# Reviewing a minibinder for a tRNA methyltransferase

This site asks a helical binder to fit a surface made largely of loops, where aromatic rings and prolines lie among serines, charged side chains and exposed backbone. The binder has to cover the nonpolar parts without leaving buried polar groups short of partners. The target is a tRNA (cytidine(34)-2'-O)-methyltransferase from Alphaproteobacteria, and the design is a 64-residue minibinder.

Target sequence: MRLAVYQPDIPQNLGSMIRLAACFGVKMDIIGPCGFPFSKAVLKRTAMDYLDVAKIDHHSSYDFFRTNIPSSSRLVLLTVQASVSIWDYKFKPNDTIVVGRESVGVPDLIRKEIKDQIRIPMVPSVRCLNVANAASIALAEATRQIGM

Starting design: QKYNFRVADVIEQAKDLFPTLEEQKKYVVEYVKLKAPQIKEEVKRRLPEVKSLEEIAEVLRELQ

Co-folded model of the target and the binder:
């Protein structure tokens, strides 16, 4: 199981997701560029105590990310635009859950490329969850199904 | 037109984060798509020919 974060634009949410990935024992992919000033020093400060536990790969682009992931890993996009509820979806051990940018998600080209898409059901009057909270719910459900 | 970024910052980020020119070129293209989409086609056209980070910087400065 992996968590891929597409062009994170809020440092605090990236930090929360790094901690999440470390606590769940999942590998993390950061698909660059970030929407905030980013460097190896910023990553170290953002990861803090979790840098030694977290397994983080940083990719210069989505194209490099796609080239570098194992062919056995299925991409699963977490998006409010999906028709399939996360509660009805069957996760696999080698899945990579992809989360998008907080305000705009992933580009349409990427969304259309990823065949498996899931949403977290919400009441009709709201638009979306904070991306770190959404990632936490998705990893919790995947872990409930598969184990750590 | 002025960009919502400094060329020196983009080059420093690419150099700090990625060791290969191909990764650095792709990072710059994606950065331009994000921060200065008006020049993305020209950047995509010119970056395949560059052979160093200094040339990437030169391309970006010319397109400001």
């Amino acid at each position: 199981m992996r968590l891929a974060v597409y062009q994170p634009d809020i440092p605090q949410n990236l930090g929360s997701m790094i901690r999440l990935a470390a606590c769940f024992g999942v590998k993390m992919d950061i698909i660059g560029p970030c929407g905030f000033p980013f460097s190896k020093a910023v990553l170290k400060r953002t990861a803090m105590d979790y840098l030694d536990v977290a397994k983080i790969d940083h990719h210069s682009s989505y194209d490099f990310f796609r080239t570098n992931i194992p062919s056995s890993s299925r991409l699963v996009l977490l998006t409010v635009q999906a028709s399939v509820s996360i509660w009805d979806y069957k996760f696999k051990p080698n899945d990579t859950i992809v989360v998008g940018r907080e305000s705009v998600g992933v580009p349409d080209l990427i969304r259309k490329e990823i065949k498996d898409q899931i949403r977290i059901p919400m009441v009709p009057s709201v638009r979306c969850l904070n991306v770190a909270n959404a990632a936490s719910i998705a990893l919790a459900e995947a872990t409930r199904q598969i184990g750590m | 037109q002025k960009y919502n970024f400094r060329v020196a910052d983009v080059i420093e980020q690419a150099k700090d984060l990625f060791p290969t020119l191909e990764e650095q070129k792709k990072y710059v293209v994606e950065y331009v798509k994000l921060k200065a989409p008006q020049i993305k086609e020209e950047v995509k056209r010119r970056l395949p020919e560059v052979k160093s980070l200094e040339e990437i910087a030169e391309v970006l400065r010319e397109l400001q």

All structures and effects on binding are computed rather than measured, with each outcome reflecting how a structure prediction model judges the interface.

## Helix 2 and the target's Ser60 to Phe64 stretch

The first variant, D16E+K26E+E30Q, ranks higher than the starting design and becomes the running best. On binder helix 2, Lys26 forms a salt bridge with target Asp63. Glu26 gives that up and sits near a like charge, but it hydrogen-bonds to target Ser61 and adds contact with Ser60. Gln30 keeps its predecessor's contacts with target Pro33 and Ser61.

On helix 1, Glu16 rests against target Lys40, whose backbone Asp16 hydrogen-bonds. Elsewhere, binder Gln13 reaches target Phe38 and Tyr27 reaches target Ser60, while Leu17 leaves target Ser39 and Glu23 loses a backbone hydrogen bond to Ser60. The gains seem to outweigh the losses, though no single edit can be credited.

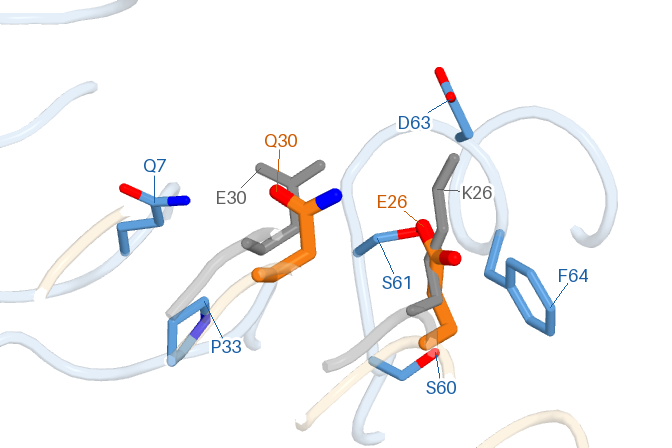
K26E+E30Q near target Pro33, Ser60, Ser61, Asp63 and Phe64, with old side chains in gray, new ones in orange and target residues in blue. Each close-up shows one of several predicted models, with close polar atoms joined by dashes; only those that persist from model to model count as bonds in the text.

## Helix 1, the following loop and their surroundings

L17N+F18Q ranks far lower than the running best. Binder Leu17 lies against target Phe38 and His58, and Phe18 covers target His58, His59 and Ser60. With amides at both positions, the binder cannot be placed reliably, which suggests that this ring-rich patch needs nonpolar cover.

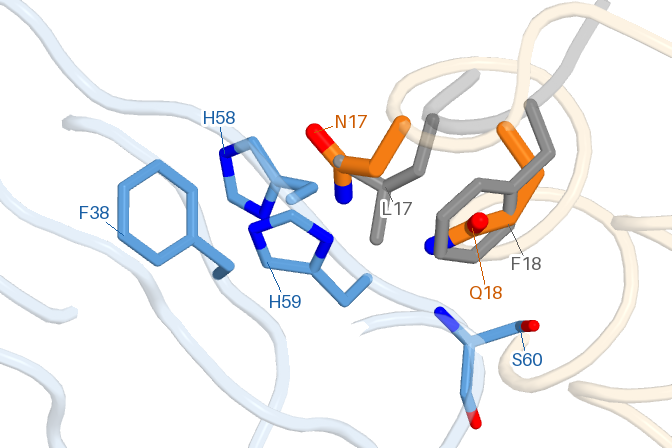
L17N+F18Q beside target Phe38, His58, His59 and Ser60.

E12N+V28A is predicted to stabilize the complex, and both edits are carried forward. Neither position 12 on helix 1 nor position 28 on helix 2 touches the target consistently, before or after. Binder Gln13 does gain a hydrogen bond to the backbone of target Phe38, so the benefit may come indirectly, through a small adjustment of the helices.

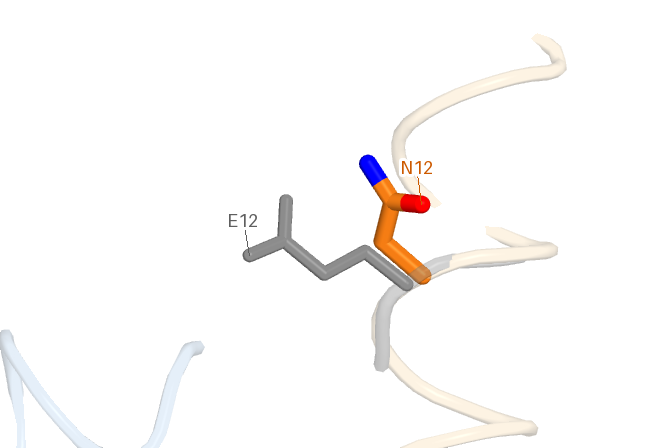
E12N, with no target residue close enough to be drawn.

With Q13E+K15R, the complex is predicted to be strongly destabilized. The binder adopts a different pose, in which Glu13 meets target Pro11 instead of packing and hydrogen-bonding at Phe38. Position 15 has no steady contact as lysine or arginine. This variant alone cannot show which edit causes the move.

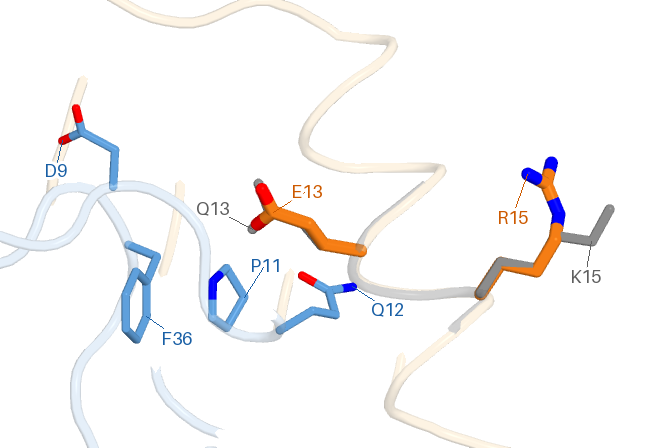
Q13E+K15R, with the old binder laid onto the new pose near target Asp9, Pro11, Gln12 and Phe36.

P19K+T20G+K40A ranks much lower. Binder Pro19 and Thr20 in the loop, and the binder's own Lys40 on helix 3, have no lasting target contacts, yet the variant has no dependable pose. The contacts do not explain this, although a more flexible loop might hold neighboring Phe18 less firmly.

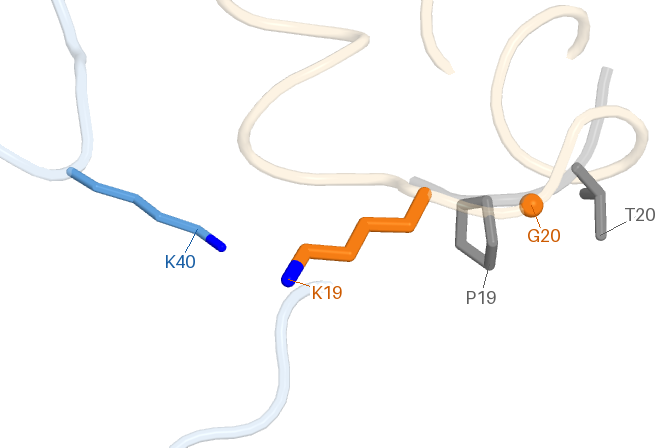
P19K+T20G near target Lys40, with the variant laid onto the earlier design's pose.

## The aromatic contacts and their acidic neighbors

E16D+E22T+E26D+Y27R is predicted to destabilize the complex greatly. In the running best, Glu16 both packs against target Lys40 and hydrogen-bonds to its backbone, Glu22 touches target Phe64, Glu26 bonds to target Ser61, and Tyr27 covers target Pro33 and Ser60. No convincing pose remains after the edits. The shorter aspartates may fail to reach their partners, and arginine may be a poor substitute for a ring against proline.

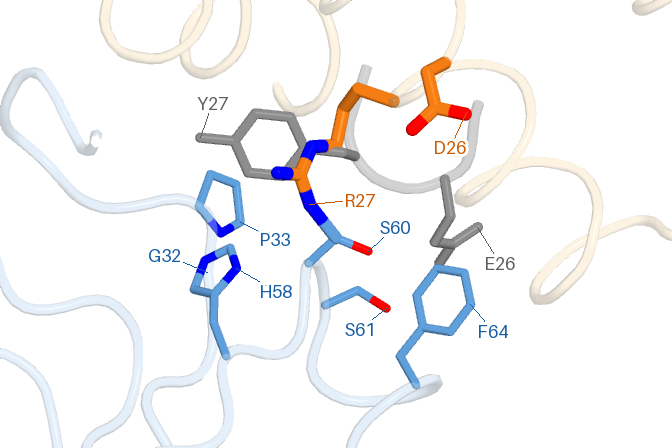
E26D+Y27R among target Gly32, Pro33, His58, Ser60, Ser61 and Phe64.

F18N+E26L+Y27D+K35T also ranks far lower. It removes the binder rings that cover target His58 to Ser60 and Pro33, and Leu26 has no side-chain group to bond with target Ser61. Binder Lys35 has only a glancing contact with target Gly35 to lose. Placement becomes uncertain, plausibly because so much central packing disappears at once.

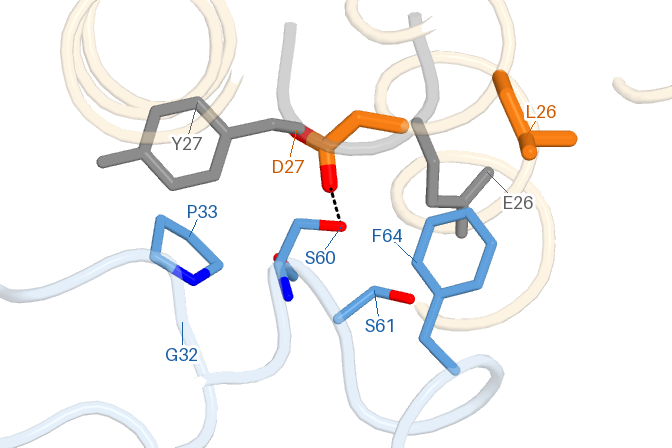
E26L+Y27D facing target Gly32, Pro33, Ser60, Ser61 and Phe64.

The variant Q13V+F18Y ranks lower. Val13 only grazes target Phe38 and cannot make glutamine's hydrogen bond, while Tyr18 keeps the contacts of Phe18. On helix 2, Glu23 regains its backbone bond to target Ser60, but Glu26 and Tyr27 lose touch with that serine, and Tyr31 leaves target Pro33. Either the missing bond at position 13 or a shift caused by the added hydroxyl could be responsible.

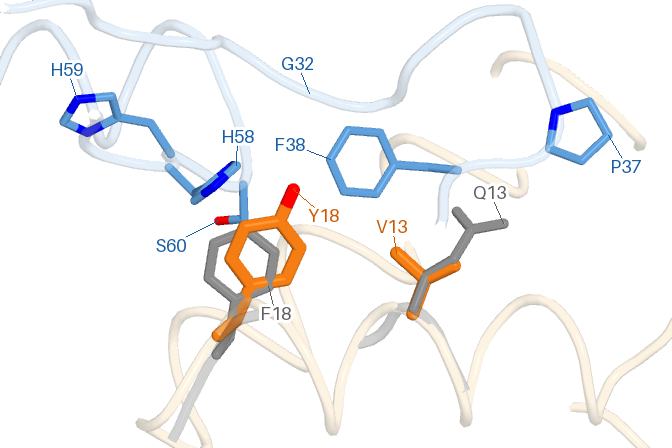
Q13V+F18Y alongside target Pro37, Phe38, His58, His59 and Ser60.

A large destabilization is predicted for E16D+F18L+E26D+Y31K. The acids that bond to target Lys40 and Ser61 are shortened again, leucine replaces the ring over the target histidines, and lysine replaces the ring on target Pro33. The resulting pose is too uncertain to read, so lost reach and lost aromatic surface both remain possible causes.

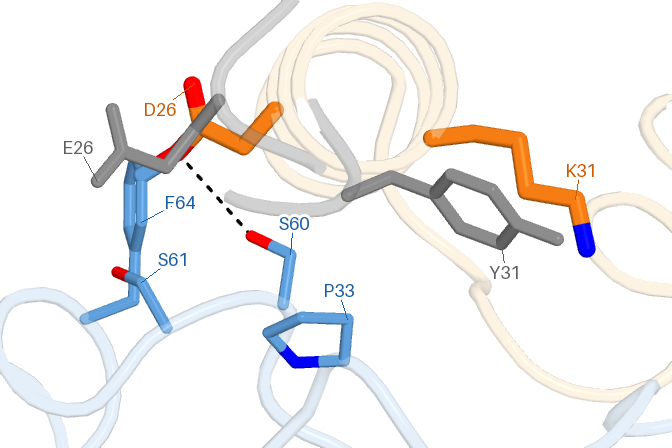
E26D+Y31K next to target Pro33, Ser60, Ser61 and Phe64.

E16R+E23D+E26Q ranks far below the running best. Arginine brings positive charge to the position beside target Lys40, and Asp23 shortens a side chain that rests on target Phe64. Gln26 should relieve repulsion from target Asp63, but any such benefit is not enough to give this combination a trustworthy pose.

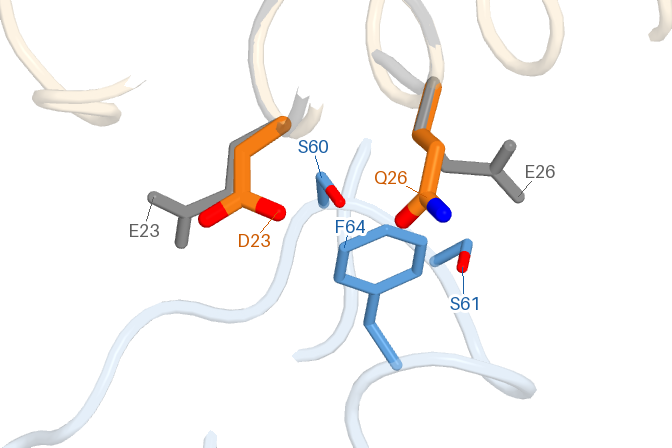
E23D+E26Q near target Ser60, Ser61 and Phe64, with the variant laid onto the earlier design's pose.

## The target's Pro33 to Lys40 stretch and the binder's periphery

V10L+E16K+Q30E+S52N is predicted to destabilize the complex. The pose changes: binder position 16 moves from target Lys40 to Gln12, and position 30 from target Pro33 and Ser61 to Pro37. Positions 10 and 52 have no steady contact in either design. Repulsion between the new lysine and target Lys40 may contribute to the move.

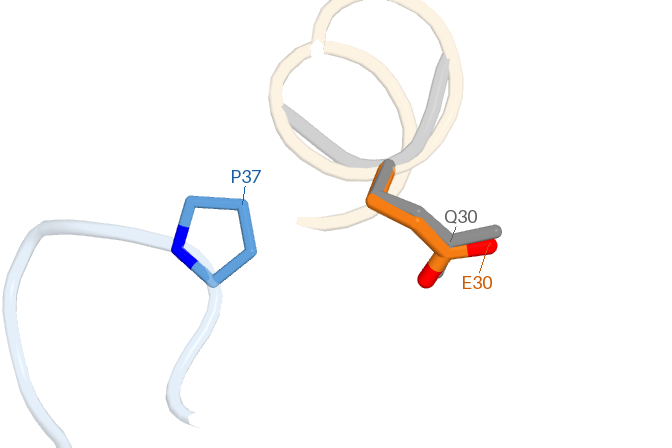
Q30E near target Pro37, with the old binder laid onto the new pose.

For Q13K+K35R, the ranking is much lower. Lysine replaces the Gln13 amide that bonds to the backbone of target Phe38, arginine enlarges a residue that only brushes target Gly35, and no clear pose emerges. If position 13 needs to accept a hydrogen bond, a lysine side chain cannot do the job.

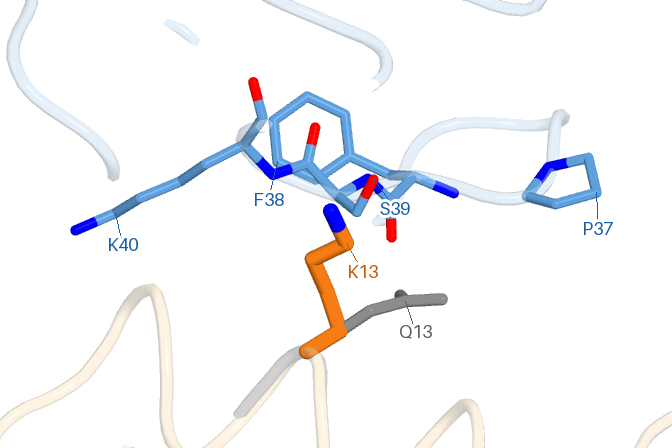
Q13K beside target Pro37, Phe38, Ser39 and Lys40, with the variant laid onto the earlier design's pose.

A8S+Q13E+Q24R+K40A ranks higher and becomes the running best. Glu13 keeps the packing and backbone hydrogen bond at target Phe38, consistent with an acceptor role. Binder positions 8, 24 and 40 remain without steady contacts, while Tyr27 gains contact with target Gly32. The gain cannot be assigned to one edit. Glutamate is tolerated at position 13 here, so the earlier Q13E+K15R result may reflect Arg15 or the different sequence context.

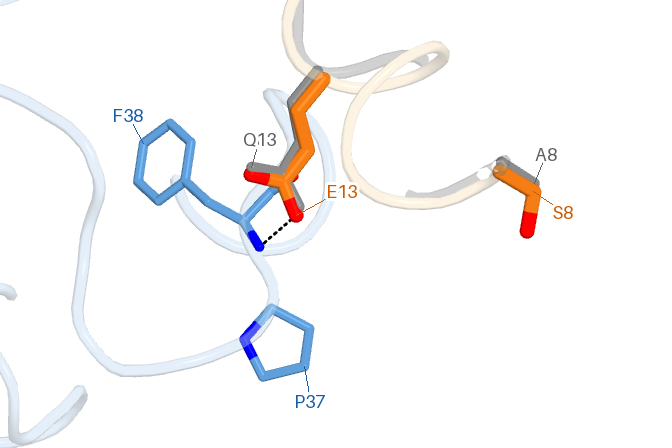
A8S+Q13E shown with target Pro37 and Phe38.

E22R+Q30D+L34N is predicted to destabilize the complex severely. Binder Gln30 sits against target Pro33 and Ser61, Glu22 skims target Phe64, and Leu34 lightly touches target Gln7, Pro33, Cys34, Gly35 and Arg101. The variant has no reliable placement. A short acid and a small amide may cover the Pro33 loop poorly, and both tend to favor helices less than the residues they replace.

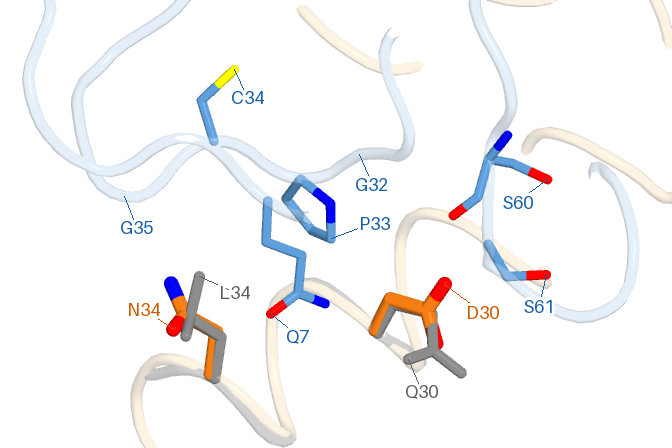
Q30D+L34N near target Gln7, Pro33, Cys34, Gly35 and Ser61, with the variant laid onto the earlier design's pose.

P19K+A57E+E62S leaves the ranking essentially unchanged and is not carried forward. Neither the loop position nor the helix 4 positions engage the target steadily, before or after. With P19K tolerated here and K40A already in the running best, T20G becomes the likeliest cause of the P19K+T20G+K40A result, although it is never tested alone.

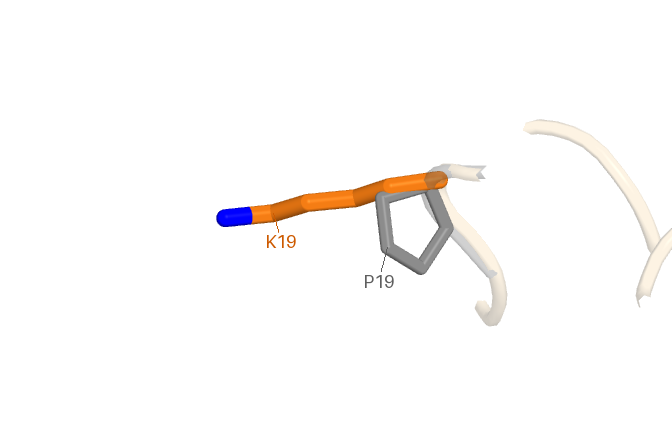
P19K, with no target residue near enough to appear.

E16L+L17Y+E26A+L34V ranks far lower. The edits remove the side-chain hydrogen bonds to target Lys40 and Ser61, put a larger ring where Leu17 meets target Phe38 and His58, and shorten the side chain near target Pro33. The pose is again unresolved, perhaps through a mix of crowding and lost polar anchors.

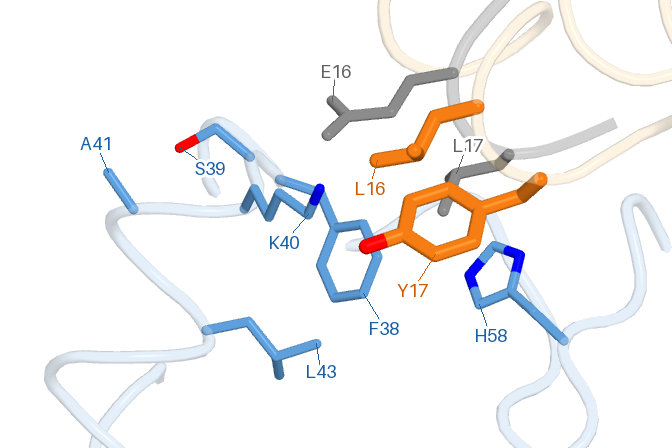
E16L+L17Y near target Phe38, Ser39, Lys40 and His58.

## The interface as a whole

The best design overall carries A8S+E12N+Q13E+D16E+Q24R+K26E+V28A+E30Q+K40A. It ranks far higher than the start, and its interface is predicted with confidence.

Final design: QKYNFRVSDVINEAKELFPTLEERKEYAVQYVKLKAPQIAEEVKRRLPEVKSLEEIAEVLRELQ

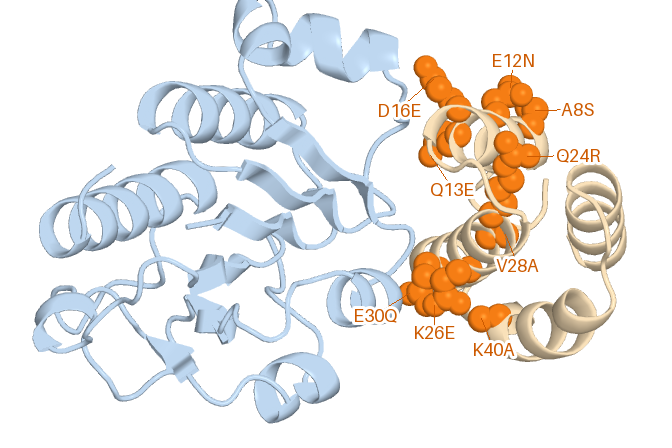
The final complex, with the target in pale blue, the binder in pale orange and side chains that differ from the start as orange spheres.

The predictions favor a nonpolar and aromatic center: binder Leu17 on target Phe38 and His58, Phe18 across target His58 to Ser60, and Tyr27 and Tyr31 on target Pro33. Around it they favor long polar side chains. Glutamate or glutamine at binder position 13 bonds to the target backbone at Phe38, as Glu16 does at Lys40 and, in the final design, Lys35 does at Gly35. Binder Glu26 bonds to target Ser61 despite nearby Asp63, while Glu23 lies on target Phe64 and Gln30 on target Pro33 and Ser61.

The predictions disfavor variants that replace the central leucine or rings with amides or charged groups, put positive charge at binder position 13 or 16, shorten the polar side chains at the interface, or place glycine at loop position 20. Because every variant combines edits, these preferences are inferences that single edits would help to test.